Scientist: A loop tyrosine, flanked by a phenylalanine and an arginine, stands out at this site on a type VI secretion system Vgr family protein.

The target is: MPSQSDLRFTFQPLAGQIDFEVVSFELDEMISSPFQLKLELISFEDEVDFGQLLDKPVLFTIWRGERPLRYVHGLVSSFSQGETGFYRTRYRALVEPVLARACLRSNWRIFQQKTVPQILELMLRRQGIARFEINSMGEHQVREFCVQAGETDLDFIARLAGEEGFVYRFEHT

The starting nanobody is: QLQLVESGGGLVQAGGSMRLSCAASRNISDYIMGWHRQAPGKQRELVAKINRERTKYADSVKGRFTISRDNTKNTVYLQMNSLKVEDTAVYYCAAEGIYGDGGYWGQGTQVTVSS

The predicted pose of the binder on its target:
Amino acid sequence: MPSQSDLRFTFQPLAGQIDFEVVSFELDEMISSPFQLKLELISFEDEVDFGQLLDKPVLFTIWRGERPLRYVHGLVSSFSQGETGFYRTRYRALVEPVLARACLRSNWRIFQQKTVPQILELMLRRQGIARFEINSMGEHQVREFCVQAGETDLDFIARLAGEEGFVYRFEHT
Amino acid sequence: QLQLVESGGGLVQAGGSMRLSCAASRNISDYIMGWHRQAPGKQRELVAKINRERTKYADSVKGRFTISRDNTKNTVYLQMNSLKVEDTAVYYCAAEGIYGDGGYWGQGTQVTVSS
Repeated sequence: MPSQSDLRFTFQPLAGQIDFEVVSFELDEMISSPFQLKLELISFEDEVDFGQLLDKPVLFTIWRGERPLRYVHGLVSSFSQGETGFYRTRYRALVEPVLARACLRSNWRIFQQKTVPQILELMLRRQGIARFEINSMGEHQVREFCVQAGETDLDFIARLAGEEGFVYRFEHT
Repeated sequence: QLQLVESGGGLVQAGGSMRLSCAASRNISDYIMGWHRQAPGKQRELVAKINRERTKYADSVKGRFTISRDNTKNTVYLQMNSLKVEDTAVYYCAAEGIYGDGGYWGQGTQVTVSS
């Protein structure tokens, strides 16, 4: 008989056939910051091909019985193998949103005659983020020049958002 | 604190079959179960393992051996067919908790395959 009070957790790579069991997790969320989902995993499989997991989409789900309570969608940004017992191997995974990749690049760019919402849209598209909403309900000044001066793409996005009073968050369905 | 007792070993002629059993002292639903073997002068090696739905076998026994479990009887089985002299060893049942807790061995049962 399933217990109505029992929580369970699943970690499902969206490509591949590897079964993982979730030993523990830590989900760090903060407004206007990329989330981090840290996972301790166990698998029956002892030789996992990291190339099938790294930088690939994954779904983490919190369940009560058979009802999903919460989803977390992201990319596996790091994955490592830990100890191996008689029959199973422990793994660690870090799952982050696509936006987290923006911390990996620093650039020099100039934008001319654009508002901050326009610049943010261009930057999000450059990161390969296809689904986003920018809800700007006021007037935003056209900036004659806006310079990214050797900062990471993520820091630039965060700075511009902060200057205009924007916050952002991640929604999962 | 999980106790494992193997049975079913003995002498068998090459080409024959034998079934090993491993009785556990309590419920094994949360354990990964398996069999290892140790031939004289060799290191102990994995033969087969089983979790709730999946099995895995050493290459040397694929297609000849079948591992199964009956959780209602707290028992794991190893069906060994087409036995070869090279299969002669002490066979050990072992259990490991699905979340990495606990590791338990049985005392072993001798399997001898004569030509």

How does the binder meet that tyrosine?

Colleague: The target's Tyr87 lies against binder residues including Ile32, His36, Lys49 and Glu96, numbered sequentially rather than by an antibody scheme. The binder's CDR2 also covers target Phe44 and forms salt bridges with target Asp19, Glu21 and Glu45. All structures and binding outcomes here are computed, not measured.

Scientist: What does K49W/I50L do to binding?

Colleague: Decline, as predicted. In CDR2, Lys49 rests against target Phe44 and Tyr87 and hydrogen-bonds to their backbones, while Ile50 only grazes Phe44. The mutant cannot be placed reliably. Tryptophan may be too bulky, but either replacement could be responsible.

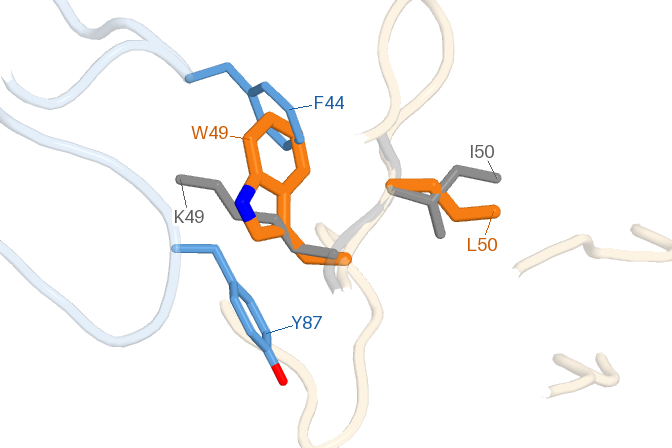
K49W/I50L overlaid on the earlier pose, with old side chains gray, new ones orange, and target Phe44 and Tyr87 blue. Throughout, dashed lines are the polar contacts of just the one model drawn; the text follows the consensus of the predictions, so the two can differ.

Scientist: Would R54Y/Y99R count as affinity maturation?

Colleague: No, it erodes predicted affinity. It removes CDR2's Arg54, which pairs with target Asp19 and touches Phe44, and CDR3's Tyr99, which leans on target Glu21. No dependable arrangement emerges to show which replacement matters.

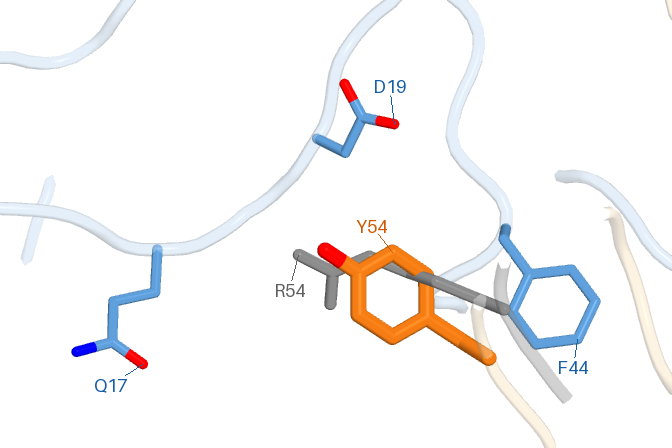
R54Y beside target Gln17, Asp19 and Phe44.

Scientist: Is M33V/E96K worth pursuing?

Colleague: Not for binding, which is predicted to stay about the same. CDR3's Glu96 hydrogen-bonds to the target backbone at Phe86, Tyr87 and Arg88 and forms a salt bridge with Arg88. Lysine keeps only packing against Phe86 and Tyr87, and binder Ala94 loses its packing there. CDR1 position 33 stays peripheral. The contacts don't explain why these losses cost so little.

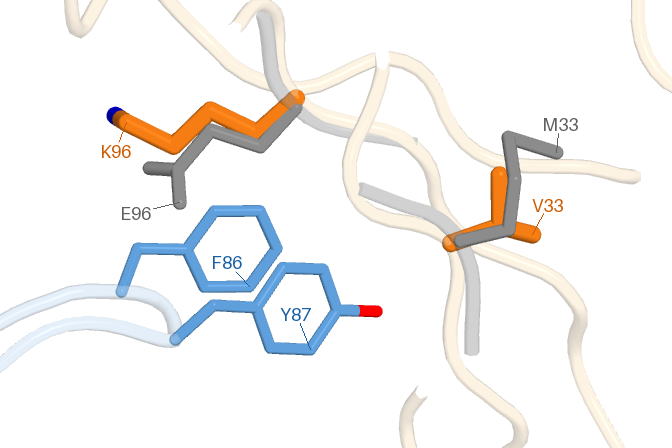
M33V/E96K near target Phe86 and Tyr87, with the old binder overlaid on the new pose.

Scientist: Does K49V/K56Y hold the target more tightly?

Colleague: Seemingly not; its modelled grip stays similar. Both CDR2 positions keep their packing on the target's aromatic rings, but lose Lys49's hydrogen bonds and Lys56's salt bridge to target Glu45. Binder Gly34 and Ala94 also lose bonds to Tyr87. New hydrogen bonds, from binder Asn51 to target Glu21 and binder Ile98 to target Arg90, may compensate.

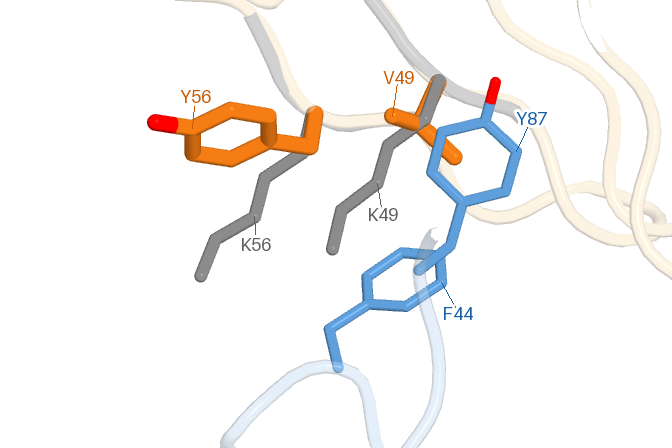
K49V/K56Y near target Phe44 and Tyr87, with the old binder overlaid on the new pose.

Scientist: How would you sum up the effect of T55S?

Colleague: Essentially none is predicted. Threonine and serine both just brush target Phe44 from CDR2, so the missing methyl group probably has little to do. The starting design remains the current lead.

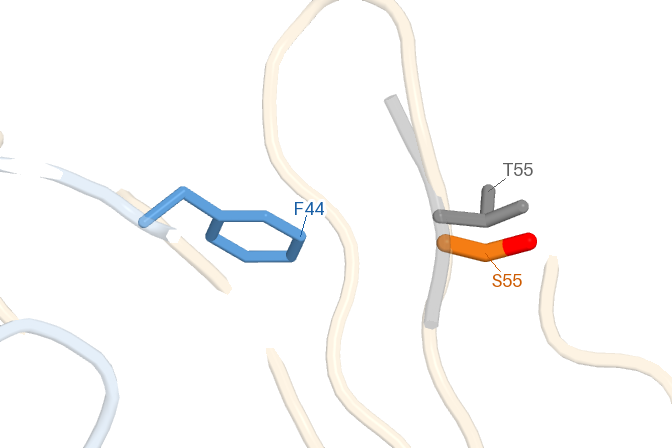
T55S beside target Phe44.

Scientist: Is R54E an affinity-maturing replacement?

Colleague: Yes, predicted affinity rises, and this becomes the current lead. The local chemistry doesn't explain it: glutamate touches target Asp19 and Phe44, but puts like charges together where arginine made a salt bridge. The benefit may come from resettling elsewhere. Binder His36 now meets target Phe86, and binder Ile98 reaches target Ile42 and Arg90, although binder Lys49 and Ala94 give up some contacts.

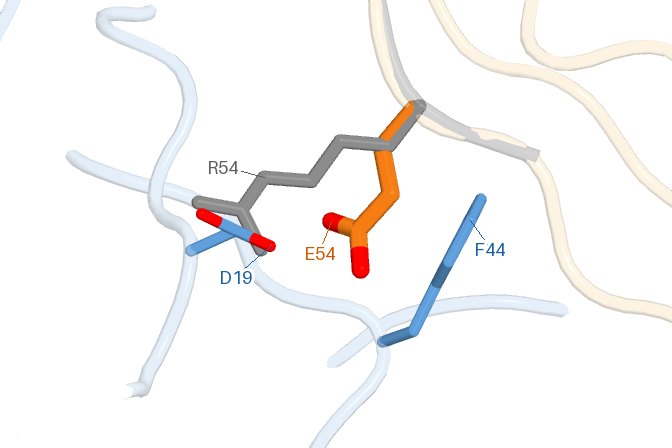
R54E near target Asp19 and Phe44, with the old binder overlaid on the new pose.

Scientist: Does N51D/G97K merit following up?

Colleague: No, it is predicted to bind far worse. In the current lead, Asn51 sits against target Glu21 and Phe44, and CDR3's Gly97 skims target Arg88. The mutant has no trustworthy placement. Aspartate might repel Glu21, or lysine might distort CDR3 where glycine allowed flexibility.

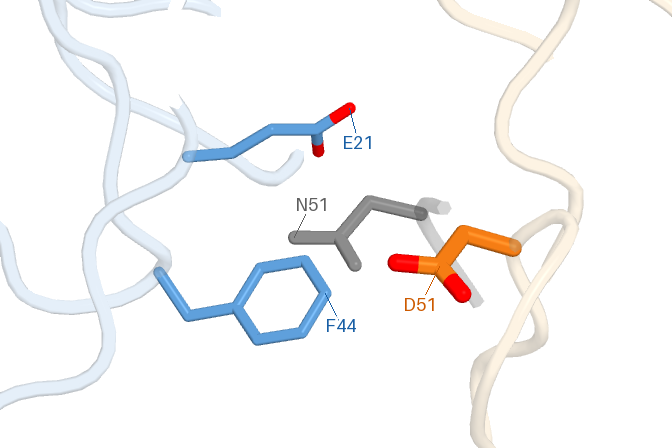
N51D beside target Glu21 and Phe44.

Scientist: Does I32L/E96V tighten the grip?

Colleague: Seemingly not; the computed grip loosens greatly. CDR1's Ile32 nestles against target Phe44, Tyr87 and Arg88, while Glu96 bonds to the target backbone at Phe86 and Tyr87. Valine's side chain cannot make those bonds, and leucine has a different shape, but without a reliable model of the complex neither can be singled out.

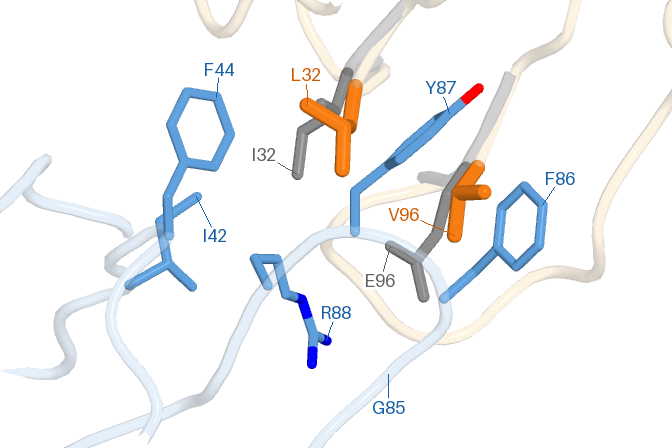
I32L/E96V overlaid on the earlier pose, near target Phe44, Phe86, Tyr87 and Arg88.

Scientist: In brief, what is the binding consequence of M33Y/K49I?

Colleague: None to speak of, the prediction says. Tyr33 hardly reaches target Tyr87, like the methionine before it. Ile49 still touches Tyr87 but loses lysine's hydrogen bond and its contact with target Phe44. Elsewhere, binder Lys56 loses its salt bridge while Glu96 gains a bond to the target's Arg88 backbone, so the changes may roughly cancel.

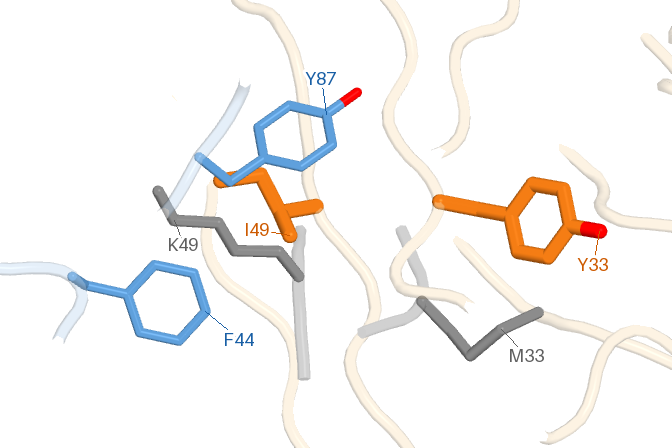
M33Y/K49I beside target Phe44 and Tyr87.

Scientist: Would N51M mature affinity?

Colleague: Yes, it improves predicted affinity and joins R54E in the current lead. Methionine keeps asparagine's contacts with target Glu21 and Phe44 and adds Ile42 and Ser43. A longer, flexible, nonpolar side chain probably fills this patch better. Binder Glu54 also trades Phe44 for packing and a backbone hydrogen bond with Glu21, while binder Ile98 loses its bond to Arg90.

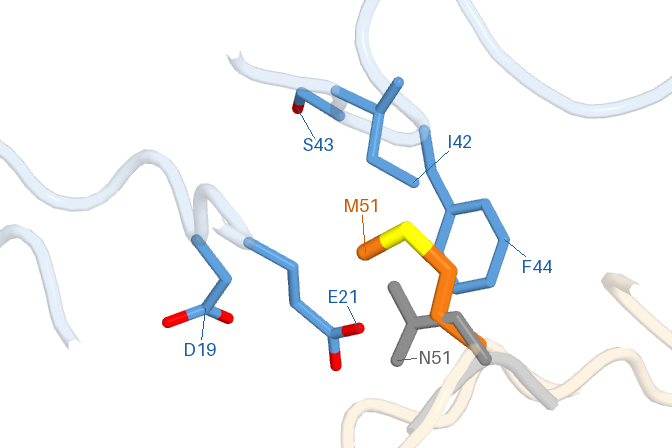
N51M among target Glu21, Ile42, Ser43 and Phe44.

Scientist: Is E96D/Y99R worth taking further?

Colleague: No, it is expected to bind worse. Asp96 keeps the bond to target Phe86's backbone but loses the one to Tyr87 and the contact with Gly85, perhaps because it is shorter. Arg99 touches target Val23, as tyrosine does in the current lead, and adds a backbone bond to target Arg90. Either replacement could contribute to the decline.

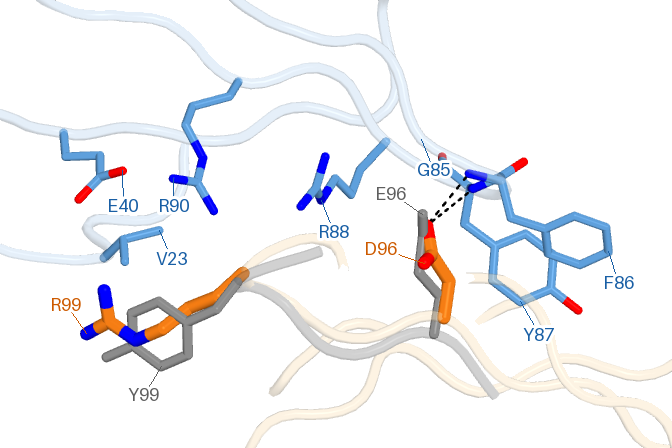
E96D/Y99R near target Val23, Gly85, Phe86, Tyr87 and Arg90.

Scientist: Does E96N alone hold on more firmly?

Colleague: Apparently not; its predicted hold weakens. Asparagine lies against target Phe86 and Tyr87 but, like aspartate, misses Gly85 and the bond to Tyr87's backbone. That suggests glutamate's reach matters in this lead, although lysine's earlier neutral result shows the bonds are not always essential.

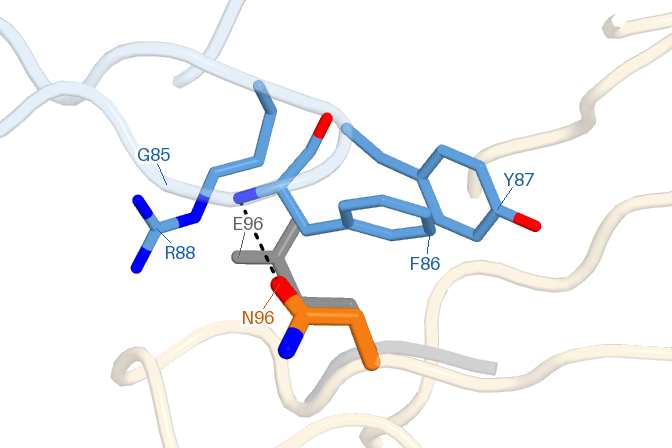
E96N beside target Gly85, Phe86, Tyr87 and Arg88.

Scientist: Give me a verdict on the effect of T55M/K56M.

Colleague: Neutral, by prediction. Position 55 remains at the fringe of target Phe44. Met56 keeps lysine's contact with that ring without the salt bridge to target Glu45, again suggesting that this charge pair adds little.

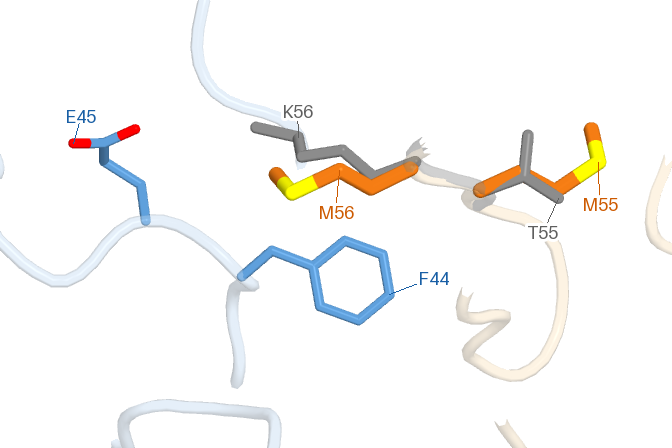
T55M/K56M beside target Phe44 and Glu45.

Scientist: Would you call R52F/E53Y affinity-maturing?

Colleague: Yes, computed affinity improves, and both CDR2 replacements enter the current lead. Both positions keep their backbone hydrogen bonds to target Glu21. Phe52 gives up arginine's bond to target Val22 but covers Glu21, Val23 and Ile42, while Tyr53 settles against target Arg8 and Glu21. Binder Ile98 leaves Ile42. The rings plausibly bury more of these strands, though their separate contributions are unknown.

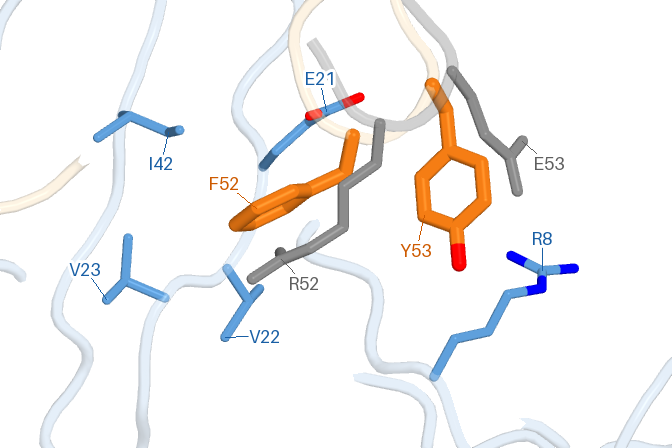
R52F/E53Y among target Arg8, Glu21, Val22, Val23 and Ile42.

Scientist: Is E96F worth pursuing for binding?

Colleague: No, predicted binding is much worse. Phenylalanine touches target Phe86 and Tyr87 but cannot hydrogen-bond to their backbones. Binder Lys49 gains a bond to Tyr87, while Phe52 loses target Ile42. A rigid ring may fit this loop less readily than flexible glutamate or lysine.

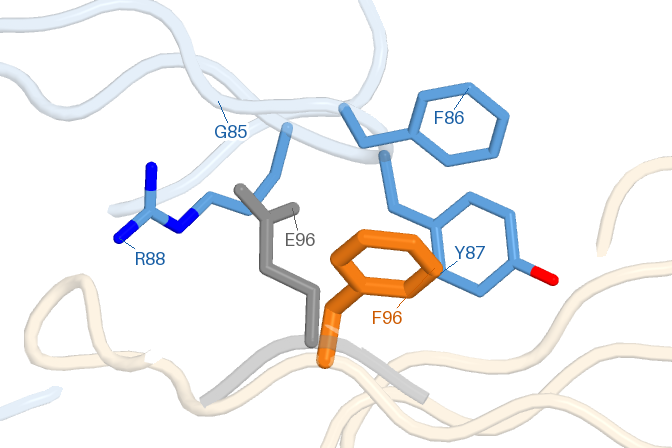
E96F beside target Gly85, Phe86, Tyr87 and Arg88.

Scientist: Which design comes out best overall?

Colleague: The one carrying N51M/R52F/E53Y/R54E. It is predicted to bind far better than the start, with moderate confidence in the modelled interface.

Its sequence is: QLQLVESGGGLVQAGGSMRLSCAASRNISDYIMGWHRQAPGKQRELVAKIMFYETKYADSVKGRFTISRDNTKNTVYLQMNSLKVEDTAVYYCAAEGIYGDGGYWGQGTQVTVSS

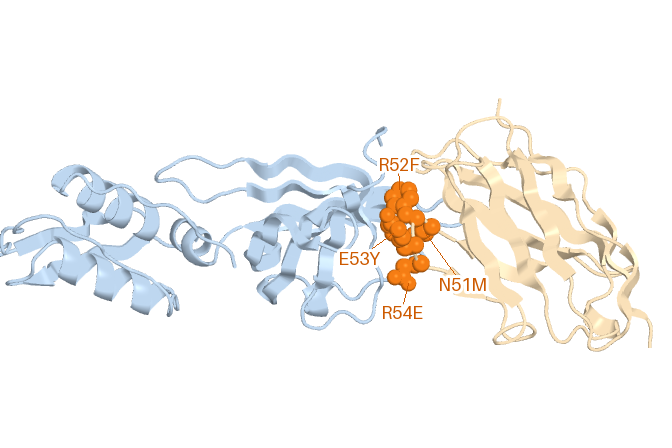
The final complex, with the target pale blue, the binder pale orange, and the N51M/R52F/E53Y/R54E side chains as orange spheres.

Scientist: So what does this target want from a binder?

Colleague: The predictions favor covering two patches. Around the target's Phe86 and Tyr87 loop, they favor retaining the packing of binder Ile32, His36 and Trp105, though none is varied alone, with glutamate at 96 reaching the backbone. Across target Glu21, Val23, Ile42 and Phe44, they favor a nonpolar and aromatic CDR2 surface, with methionine at 51 and rings at 52 and 53. Glutamate is preferred to arginine at 54 despite its acidic neighbors. Binder positions 33, 55 and 56 look tolerant, and 49 accepts valine or isoleucine in the pairs tried.

They disfavor asparagine and especially phenylalanine at 96. Evidence from paired replacements also cautions against aspartate or valine there, tryptophan at 49, aspartate at 51 and arginine at 99. Overall, predicted binding seems to depend more on close packing and backbone hydrogen bonds than on salt bridges.